# Mutating a nanobody against a bacterial DUF1330 protein

Target, a bacterial DUF1330 domain-containing protein: MSAYLIVEFTVKDPETYRERYAPIAGQTAKQHAGEVIAGNREFLHGDGSLTSGALVRFTDRETALRWYNSPEFQQLIDVRGVAMDARFSLLDGLPMRADDVRQPV

Starting nanobody: QVQLQESGGGLVQAGGSLRLSCAASGYDLSIGANGWYRQAPGKEREFVAAISSGGSTNYADSVKGRFTISRDNAKNTVYLQMNSLKPEDTAVYYCAAKDWFTRRYGYWGQGTQVTVSS

The predicted pose of the binder on its target:
């Protein structure tokens, strides 16, 4: 089952993001087959403290967690904290099902 | 220390050809899309060509059939082959790379001058 990473973020230090974080983070995500499949988030309601967002797809939950916990990505923790405020959360994909055709009585 | 460095510009007669190169350091061009833009004096920067991470290409109407974008991942370099050059192609040419995560052009070269004489 595909897994989906929701990343919400606000860049605080654009130079650190561009020069130190994004190139390495992007390379590690590609090495684990991460694919950005949605972005350009419009905030509609709720806590708007994080101004941007993206959706990243991985083959499965195990792959996404292996990337997130990899030494290569984890070594970026301090650089990420300087570059941006961020919240990462992981969702399982759901299969498409045709079995919703009857409701039990 | 992400750097994009263009080369291959110069003076050429109309009808001639040039090949521009853009070598990247500190950034893997294959993780996202790359593009060429140009800016003539007194005009806004305009799109020329792009290549996706998967290798699909797209061109401005004014250059279709004359220009070809390509990428060599082993050399971390993107190219613009410019054939049948016209005086209207005279501009500074910039290469650009998209940020993998935001998918916006966050990395730009300093540009290389192309001058096409009539």
């Amino acid at each position: 089952m595909s897994a989906y990473l929701i990343v919400e973020f606000t860049v605080k230090d654009p130079e650190t993001y561009r020069e130190r974080y994004a190139p390495i983070a992007g390379q590690t995500a590609k090495q684990h087959a991460g694919e950005v499949i949605a972005g350009n988030r419009e905030f509609l309601h709720g806590d708007g403290s994080l101004t941007s967002g993206a959706l990243v797809r991985f083959t499965d939950r195990e792959t996404a967690l292996r990337w997130y916990n990899s030494p290569e990505f984890q070594q970026l923790i301090d650089v990420r904290g300087v570059a941006m405020d961020a919240r990462f959360s992981l969702l399982d994909g759901l299969p498409m099902r045709a079995d919703d055709v009857r409701q039990p009585v | 220390q992400v750097q994009l460095q263009e080369s291959g510009g110069g003076l050429v007669q109309a009808g001639g050809s040039l090949r521009l190169s853009c070598a990247a350091s500190g950034y893997d061009l294959s993780i996202g899309a790359n593009g060429w833009y140009r800016q003539a004096p007194g005009k806004e920067r305009e799109f020329v060509a792009a290549i996706s991470s998967g290798g699909s290409t797209n061109y401005a109407d004014s250059v279709k059939g004359r220009f070809t974008i390509s990428r060599d991942n082993a050399k971390n370099t993107v190219y613009l082959q410019m054939n049948s050059l016209k005086p209207e192609d005279t501009a500074v040419y910039y290469c650009a790379a998209k940020d993998w995560f935001t998918r916006r052009y966050g990395y730009w070269g300093q540009g290389t001058q192309v001058t096409v004489s009539s």

The site combines a helical stretch of the target, including Tyr17, Arg18, Pro23, Gly26 and Lys30, with the nonpolar strand residues Phe9, Val36, Ala54 and Val56. The nanobody starts with CDR1 against the helical stretch and CDR3 reaching both regions. Numbering is sequential along each chain, with no antibody scheme.

All structures and binding effects here are computed rather than measured. Each round mutates the best nanobody so far, called the parent, and is compared with it.

## Round 1: Phe101Arg and Gly106Tyr

This CDR3 pair is predicted to bind far more weakly and is dropped. In the parent, Phe101 rests on target Val7, Phe9 and Ala54, and the Gly106 backbone hydrogen-bonds to target Arg18. The variant has no reliable pose. A charge on that nonpolar patch could be costly, as could the bulky tyrosine.

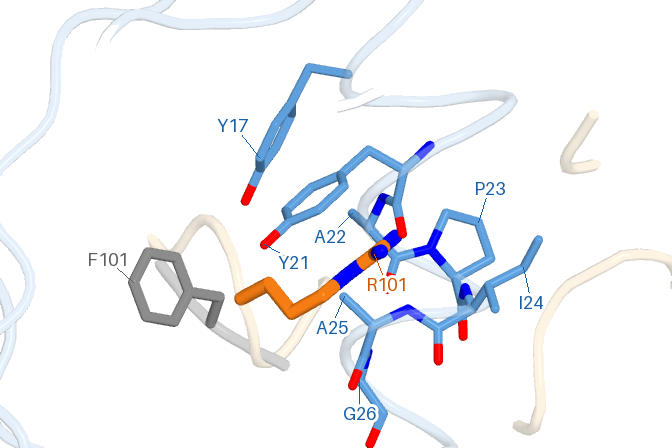
Phe101Arg laid onto the parent's pose near target Tyr17 and Ala22, with the old side chain gray, the new one orange and target residues blue. Dashes in these pictures mark polar contacts in a single prediction; only those that persist from model to model count as bonds in the text.

## Round 2: Gly32Asn

Predicted binding is far weaker, so glycine stays. Gly32 in CDR1 has no steady target contact, and the variant cannot be placed with confidence. Contacts do not explain the loss, though the loop's shape may be sensitive here in this parent.

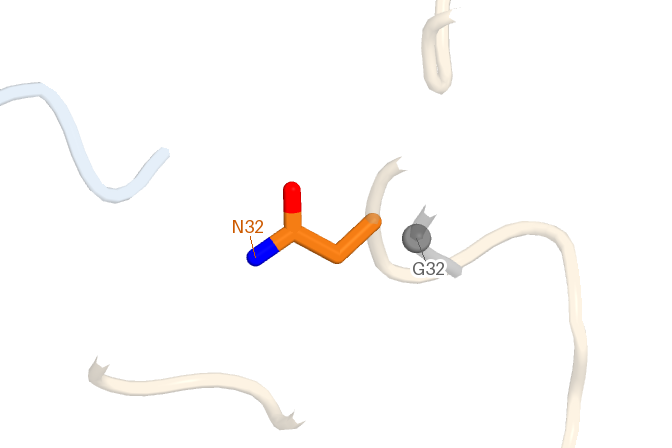
Gly32Asn, with no target residue close enough to draw.

## Round 3: Trp100Phe and Phe101Trp

Exchanging these CDR3 aromatics leaves predicted binding about level, and the parent stands. Phe100 keeps tryptophan's contacts with target Gly26, Ala29 and Val36, trading Val56 for Lys30. Trp101 leaves target Val7, Phe9 and Ala54 for the helix, Val56 and Trp67, and hydrogen-bonds to the Ala22 backbone. Gains and losses may cancel.

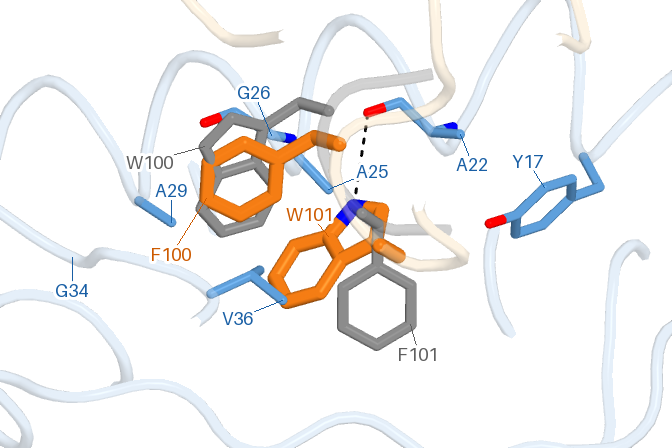
Trp100Phe and Phe101Trp with target Ala22, Gly26, Ala29 and Val36.

## Round 4: Phe101Trp

Alone, this mutation is predicted to bind more weakly and is rejected. Trp101 again swaps the strand patch for the helix and the target Ala22 hydrogen bond, while nanobody Ile31 loses target Gly26 and Gly106 loses its bond to target Arg18. Comparison with round 3 suggests that tryptophan fits better beside a smaller residue at 100.

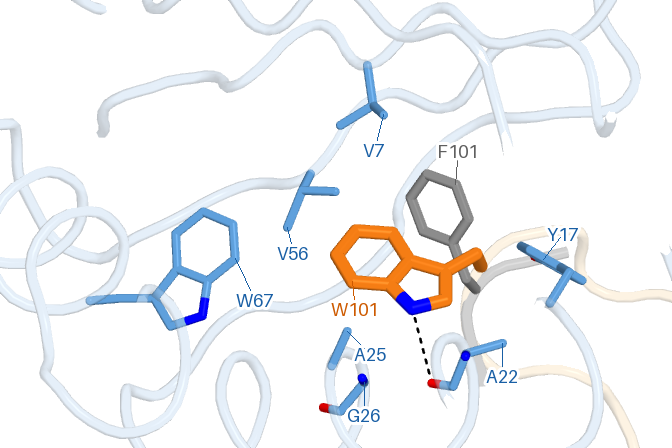
Phe101Trp with target Val7, Ala22, Ala25 and Trp67.

## Round 5: Ile31Leu and Tyr107Leu

The variant is predicted to bind much more weakly and is discarded, with no dependable pose. The parent's Ile31 in CDR1 touches target Gly26 and Lys30, while Tyr107 in CDR3 lies against target Arg18 and hydrogen-bonds to its backbone. Leucine has neither tyrosine's ring nor its hydroxyl, though the altered branching at 31 could also matter.

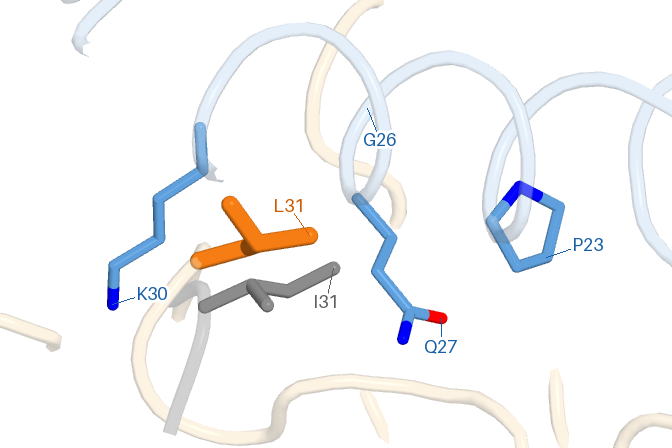
Ile31Leu with target Pro23, Gly26, Gln27 and Lys30.

## Round 6: Tyr27Lys and Ser30Arg

Modelled binding becomes far weaker, and neither CDR1 mutation is kept. Nanobody Tyr27 normally leans on target Pro23, and Ser30 hydrogen-bonds to target Lys30. No convincing pose emerges, plausibly because a ring is lost and positive charge is added near a lysine.

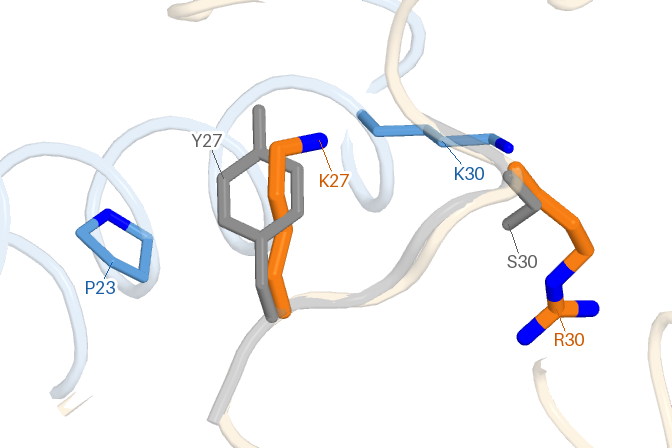
Tyr27Lys and Ser30Arg laid onto the parent's pose beside target Pro23 and Lys30.

## Round 7: Phe101Pro and Arg103Asn

Predicted binding hardly moves, so the parent remains. Pro101 still touches target Phe9 and Ala54 but misses Val7. Asn103 stays against target Val36 without arginine's hydrogen bond to its backbone, and nanobody Trp100 gains a backbone bond to target Tyr17. In this combination, an aromatic at 101 appears dispensable.

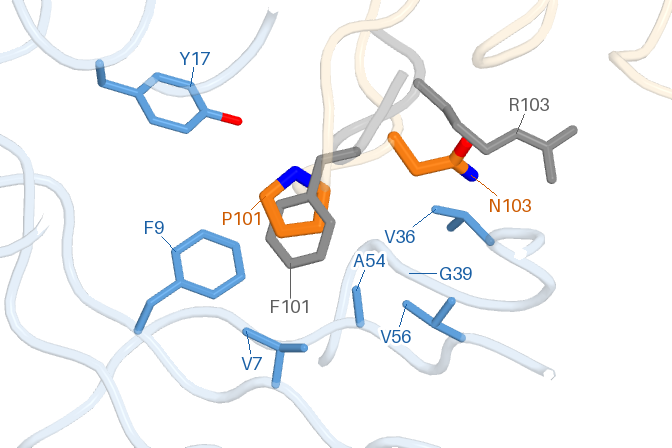
Phe101Pro and Arg103Asn with target Phe9, Val36 and Ala54.

## Round 8: Asp99Leu and Phe101Val

This pair is expected to bind far more weakly and is set aside, its pose uncertain. Leucine cannot reproduce the side-chain hydrogen bonding of Asp99, which bonds to target Tyr17, and valine has less reach toward the strands. Since a small proline is tolerated at 101, suspicion leans toward Asp99Leu, though it is not tested alone.

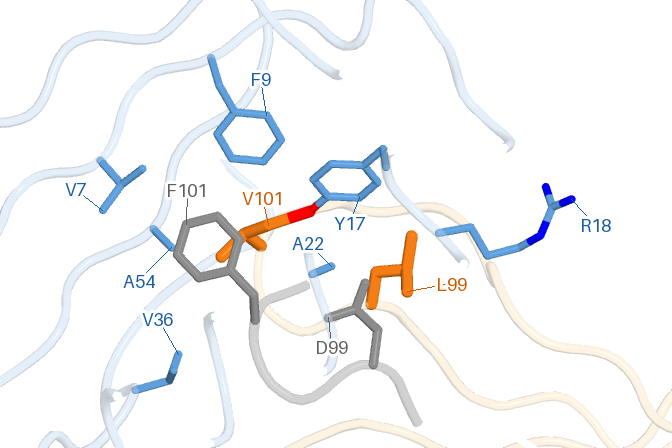
Asp99Leu and Phe101Val with target Phe9, Tyr17 and Ala54.

## Round 9: Trp100Asp and Thr102Phe

Much weaker binding is predicted, and the parent is retained. Trp100 covers target Gly26, Ala29, Val36 and Val56, whereas Thr102 only grazes target Tyr17. The variant finds no settled pose. Burying a carboxylate on that nonpolar surface is probably costly, and the ring at 102 may crowd the loop.

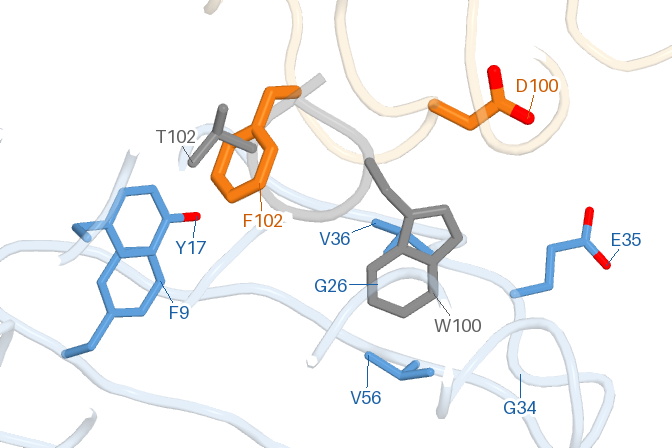
Trp100Asp and Thr102Phe laid onto the parent's pose near target Phe9, Tyr17 and Val36.

## Round 10: Trp100Leu and Gly106Leu

The double mutant is predicted to bind more tightly and becomes the parent. Leu100 keeps target Gly26 and Val36 while releasing Ala29 and Val56, and Leu106 brings a side chain against target Tyr17. Nearby, Phe101 trades target Val7 for Ala25, and Thr102 gains target Phe9. The leucines may help CDR3 settle across helix and strands, but their contributions cannot be separated.

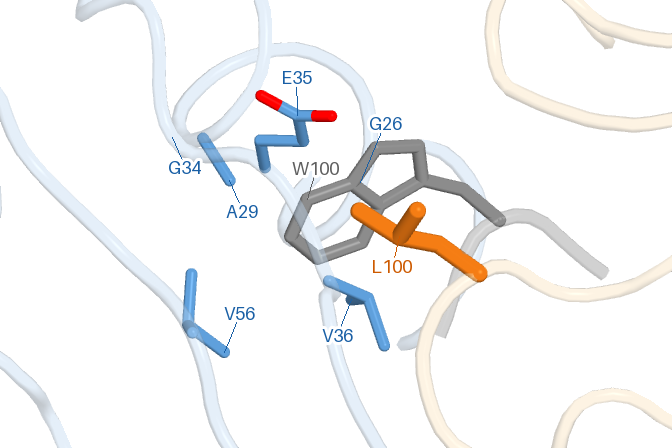
Trp100Leu with target Gly26, Ala29, Val36 and Val56.

## Round 11: Arg103Gln

Predicted binding tightens again, and Gln103 is carried forward. In this parent, Arg103 only brushes target Val36 and Gly39, whereas glutamine sits against Val36. A shorter, neutral side chain may suit that nonpolar neighbor better than a long, charged one with little to do.

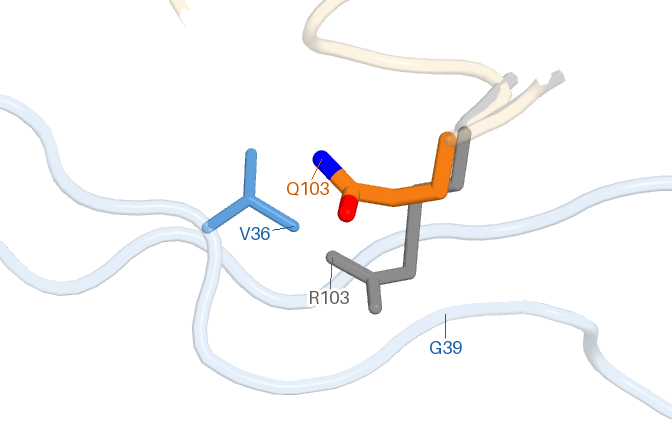
Arg103Gln with target Val36 and Gly39.

## Round 12: Asp28Glu and Ser30Thr

These CDR1 mutations make little difference to predicted binding and are not adopted. Glu28 preserves aspartate's hydrogen bond to target Gln27 and salt bridge with target Lys30. Thr30 touches that lysine instead of hydrogen-bonding to it. The largely conserved chemistry may explain the level result.

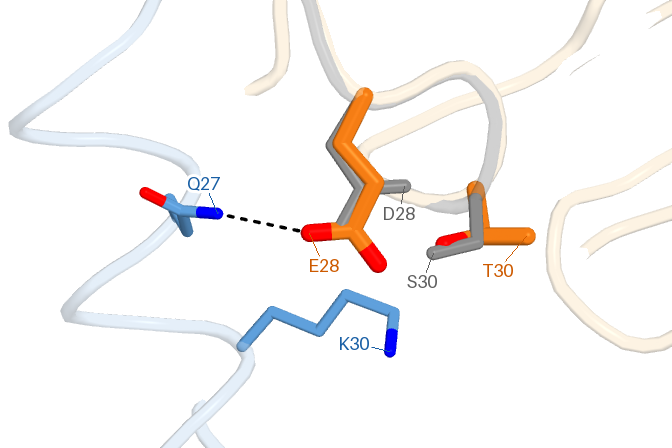
Asp28Glu and Ser30Thr with target Gln27 and Lys30.

## Round 13: Asn58Lys and Phe101Trp

The variant is predicted to bind about as tightly as the parent, which stays. Position 58 in CDR2 has no steady contact either way. Phe101 rests on target Ala25, while Trp101 spreads from target Phe9 and Tyr17 across the helix to Val36, again bonding to the Ala22 backbone. Tryptophan seems tolerated beside the smaller Leu100, but its extra contacts bring no evident gain.

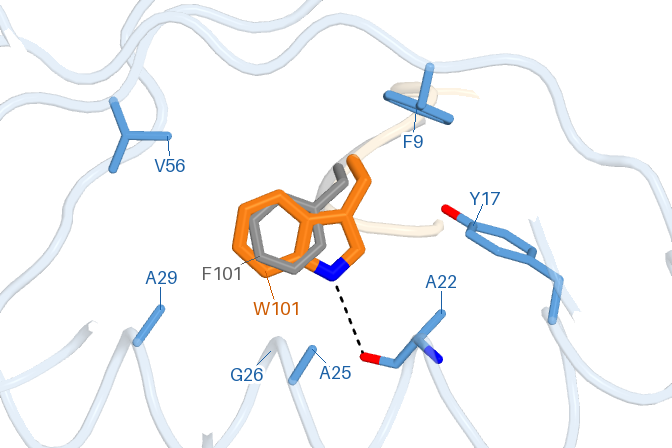
Phe101Trp with target Phe9, Tyr17, Ala22 and Ala25.

## Round 14: Thr102Phe and Gln103Ala

The prediction is for far weaker binding, and both mutations are dropped. Phe102 keeps threonine's contacts with target Phe9 and Tyr17 and adds Val11, while Ala103 leaves target Val36 for Asn40. Nanobody Asp28 and Leu106 lose hydrogen bonds to target Gln27 and Arg18, respectively. The ring may displace the loop, or alanine may be too short to hold Val36.

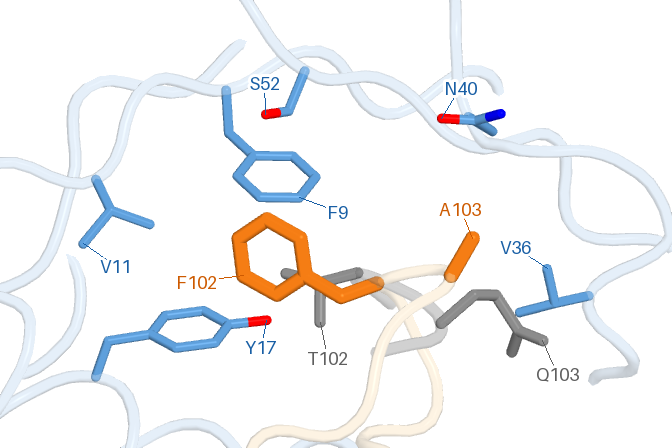
Thr102Phe and Gln103Ala with target Phe9, Val11, Tyr17, Val36 and Asn40.

## Round 15: Leu100Asn and Tyr107Thr

This variant is predicted to bind much more weakly and is not kept. It lacks a trustworthy pose. Asparagine puts a polar group where Leu100 meets target Val36, and threonine is probably too short to reproduce Tyr107's hold on target Arg18. Either could account for the loss.

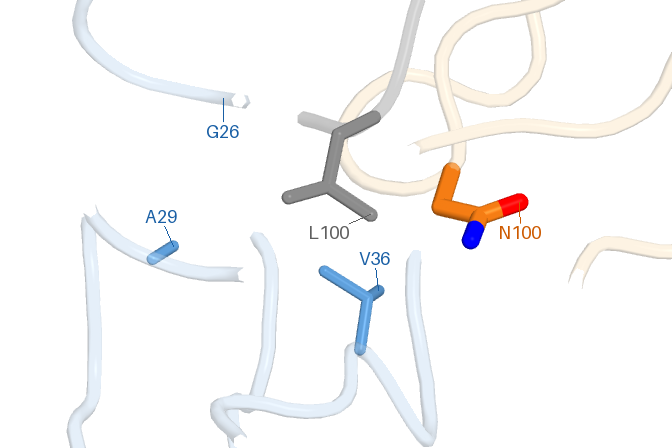
Leu100Asn laid onto the parent's pose near target Gly26, Ala29 and Val36.

## Round 16: Gly26Leu and Gly32Asn

Together, these CDR1 mutations are predicted to bind more tightly, and both are kept. Nanobody position 26 only skims target Pro23 before and after, and position 32 still has no steady contact. Leu100 regains a contact with target Gly26, but contacts explain little of the gain. The contrast with round 2 suggests that the effect of Asn32 depends on the surrounding sequence.

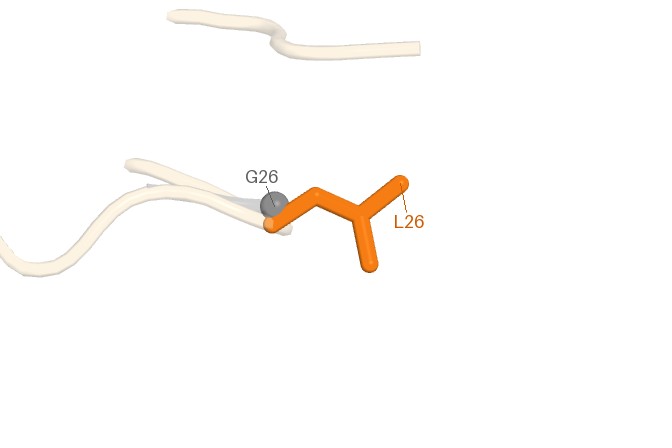
Gly26Leu, with no target residue close enough to draw.

## The resulting nanobody

The best design carries Gly26Leu, Gly32Asn, Trp100Leu, Arg103Gln and Gly106Leu. It is predicted to bind far more tightly than the start, with a confidently modelled interface.

Final sequence: QVQLQESGGGLVQAGGSLRLSCAASLYDLSINANGWYRQAPGKEREFVAAISSGGSTNYADSVKGRFTISRDNAKNTVYLQMNSLKPEDTAVYYCAAKDLFTQRYLYWGQGTQVTVSS

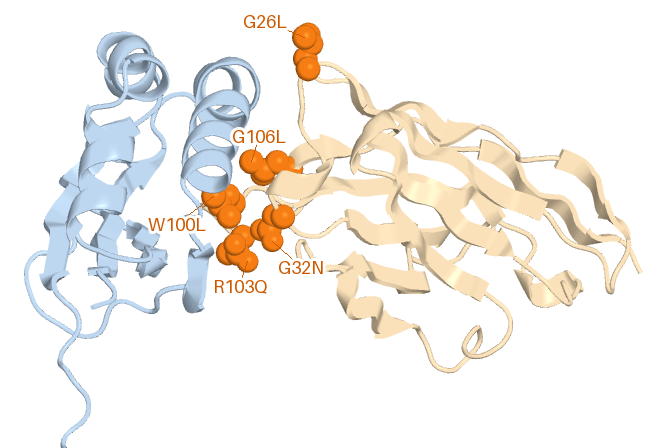
The final complex, with the target pale blue, the nanobody pale orange and the mutated side chains as orange spheres.

## What this target wants

The predictions favor a CDR3 that lays moderately sized, uncharged side chains across helix and strands: Leu100 on target Gly26 and Val36, Phe101 on Phe9, Ala25 and Val56, Thr102 on Phe9 and Tyr17, Gln103 on Val36, and Leu106 on Tyr17. They also favor keeping the hydrogen bonds from Asp99 to target Tyr17 and from Tyr107 to the target Arg18 backbone. In CDR1, Tyr27 supplies a ring against target Pro23, and Ile31 a nonpolar contact with target Gly26 and Gln27.

The predictions disfavor polar or charged residues at nanobody position 100, arginine at 101, phenylalanine at 102, replacing Asp99 or Tyr107, and positive charges at 27 and 30. Each of these warnings comes from paired mutations, so individual blame is uncertain. Tryptophan at 101 brings no predicted gain despite its wider reach, and Asn32 is favored only alongside Leu26 and the revised CDR3.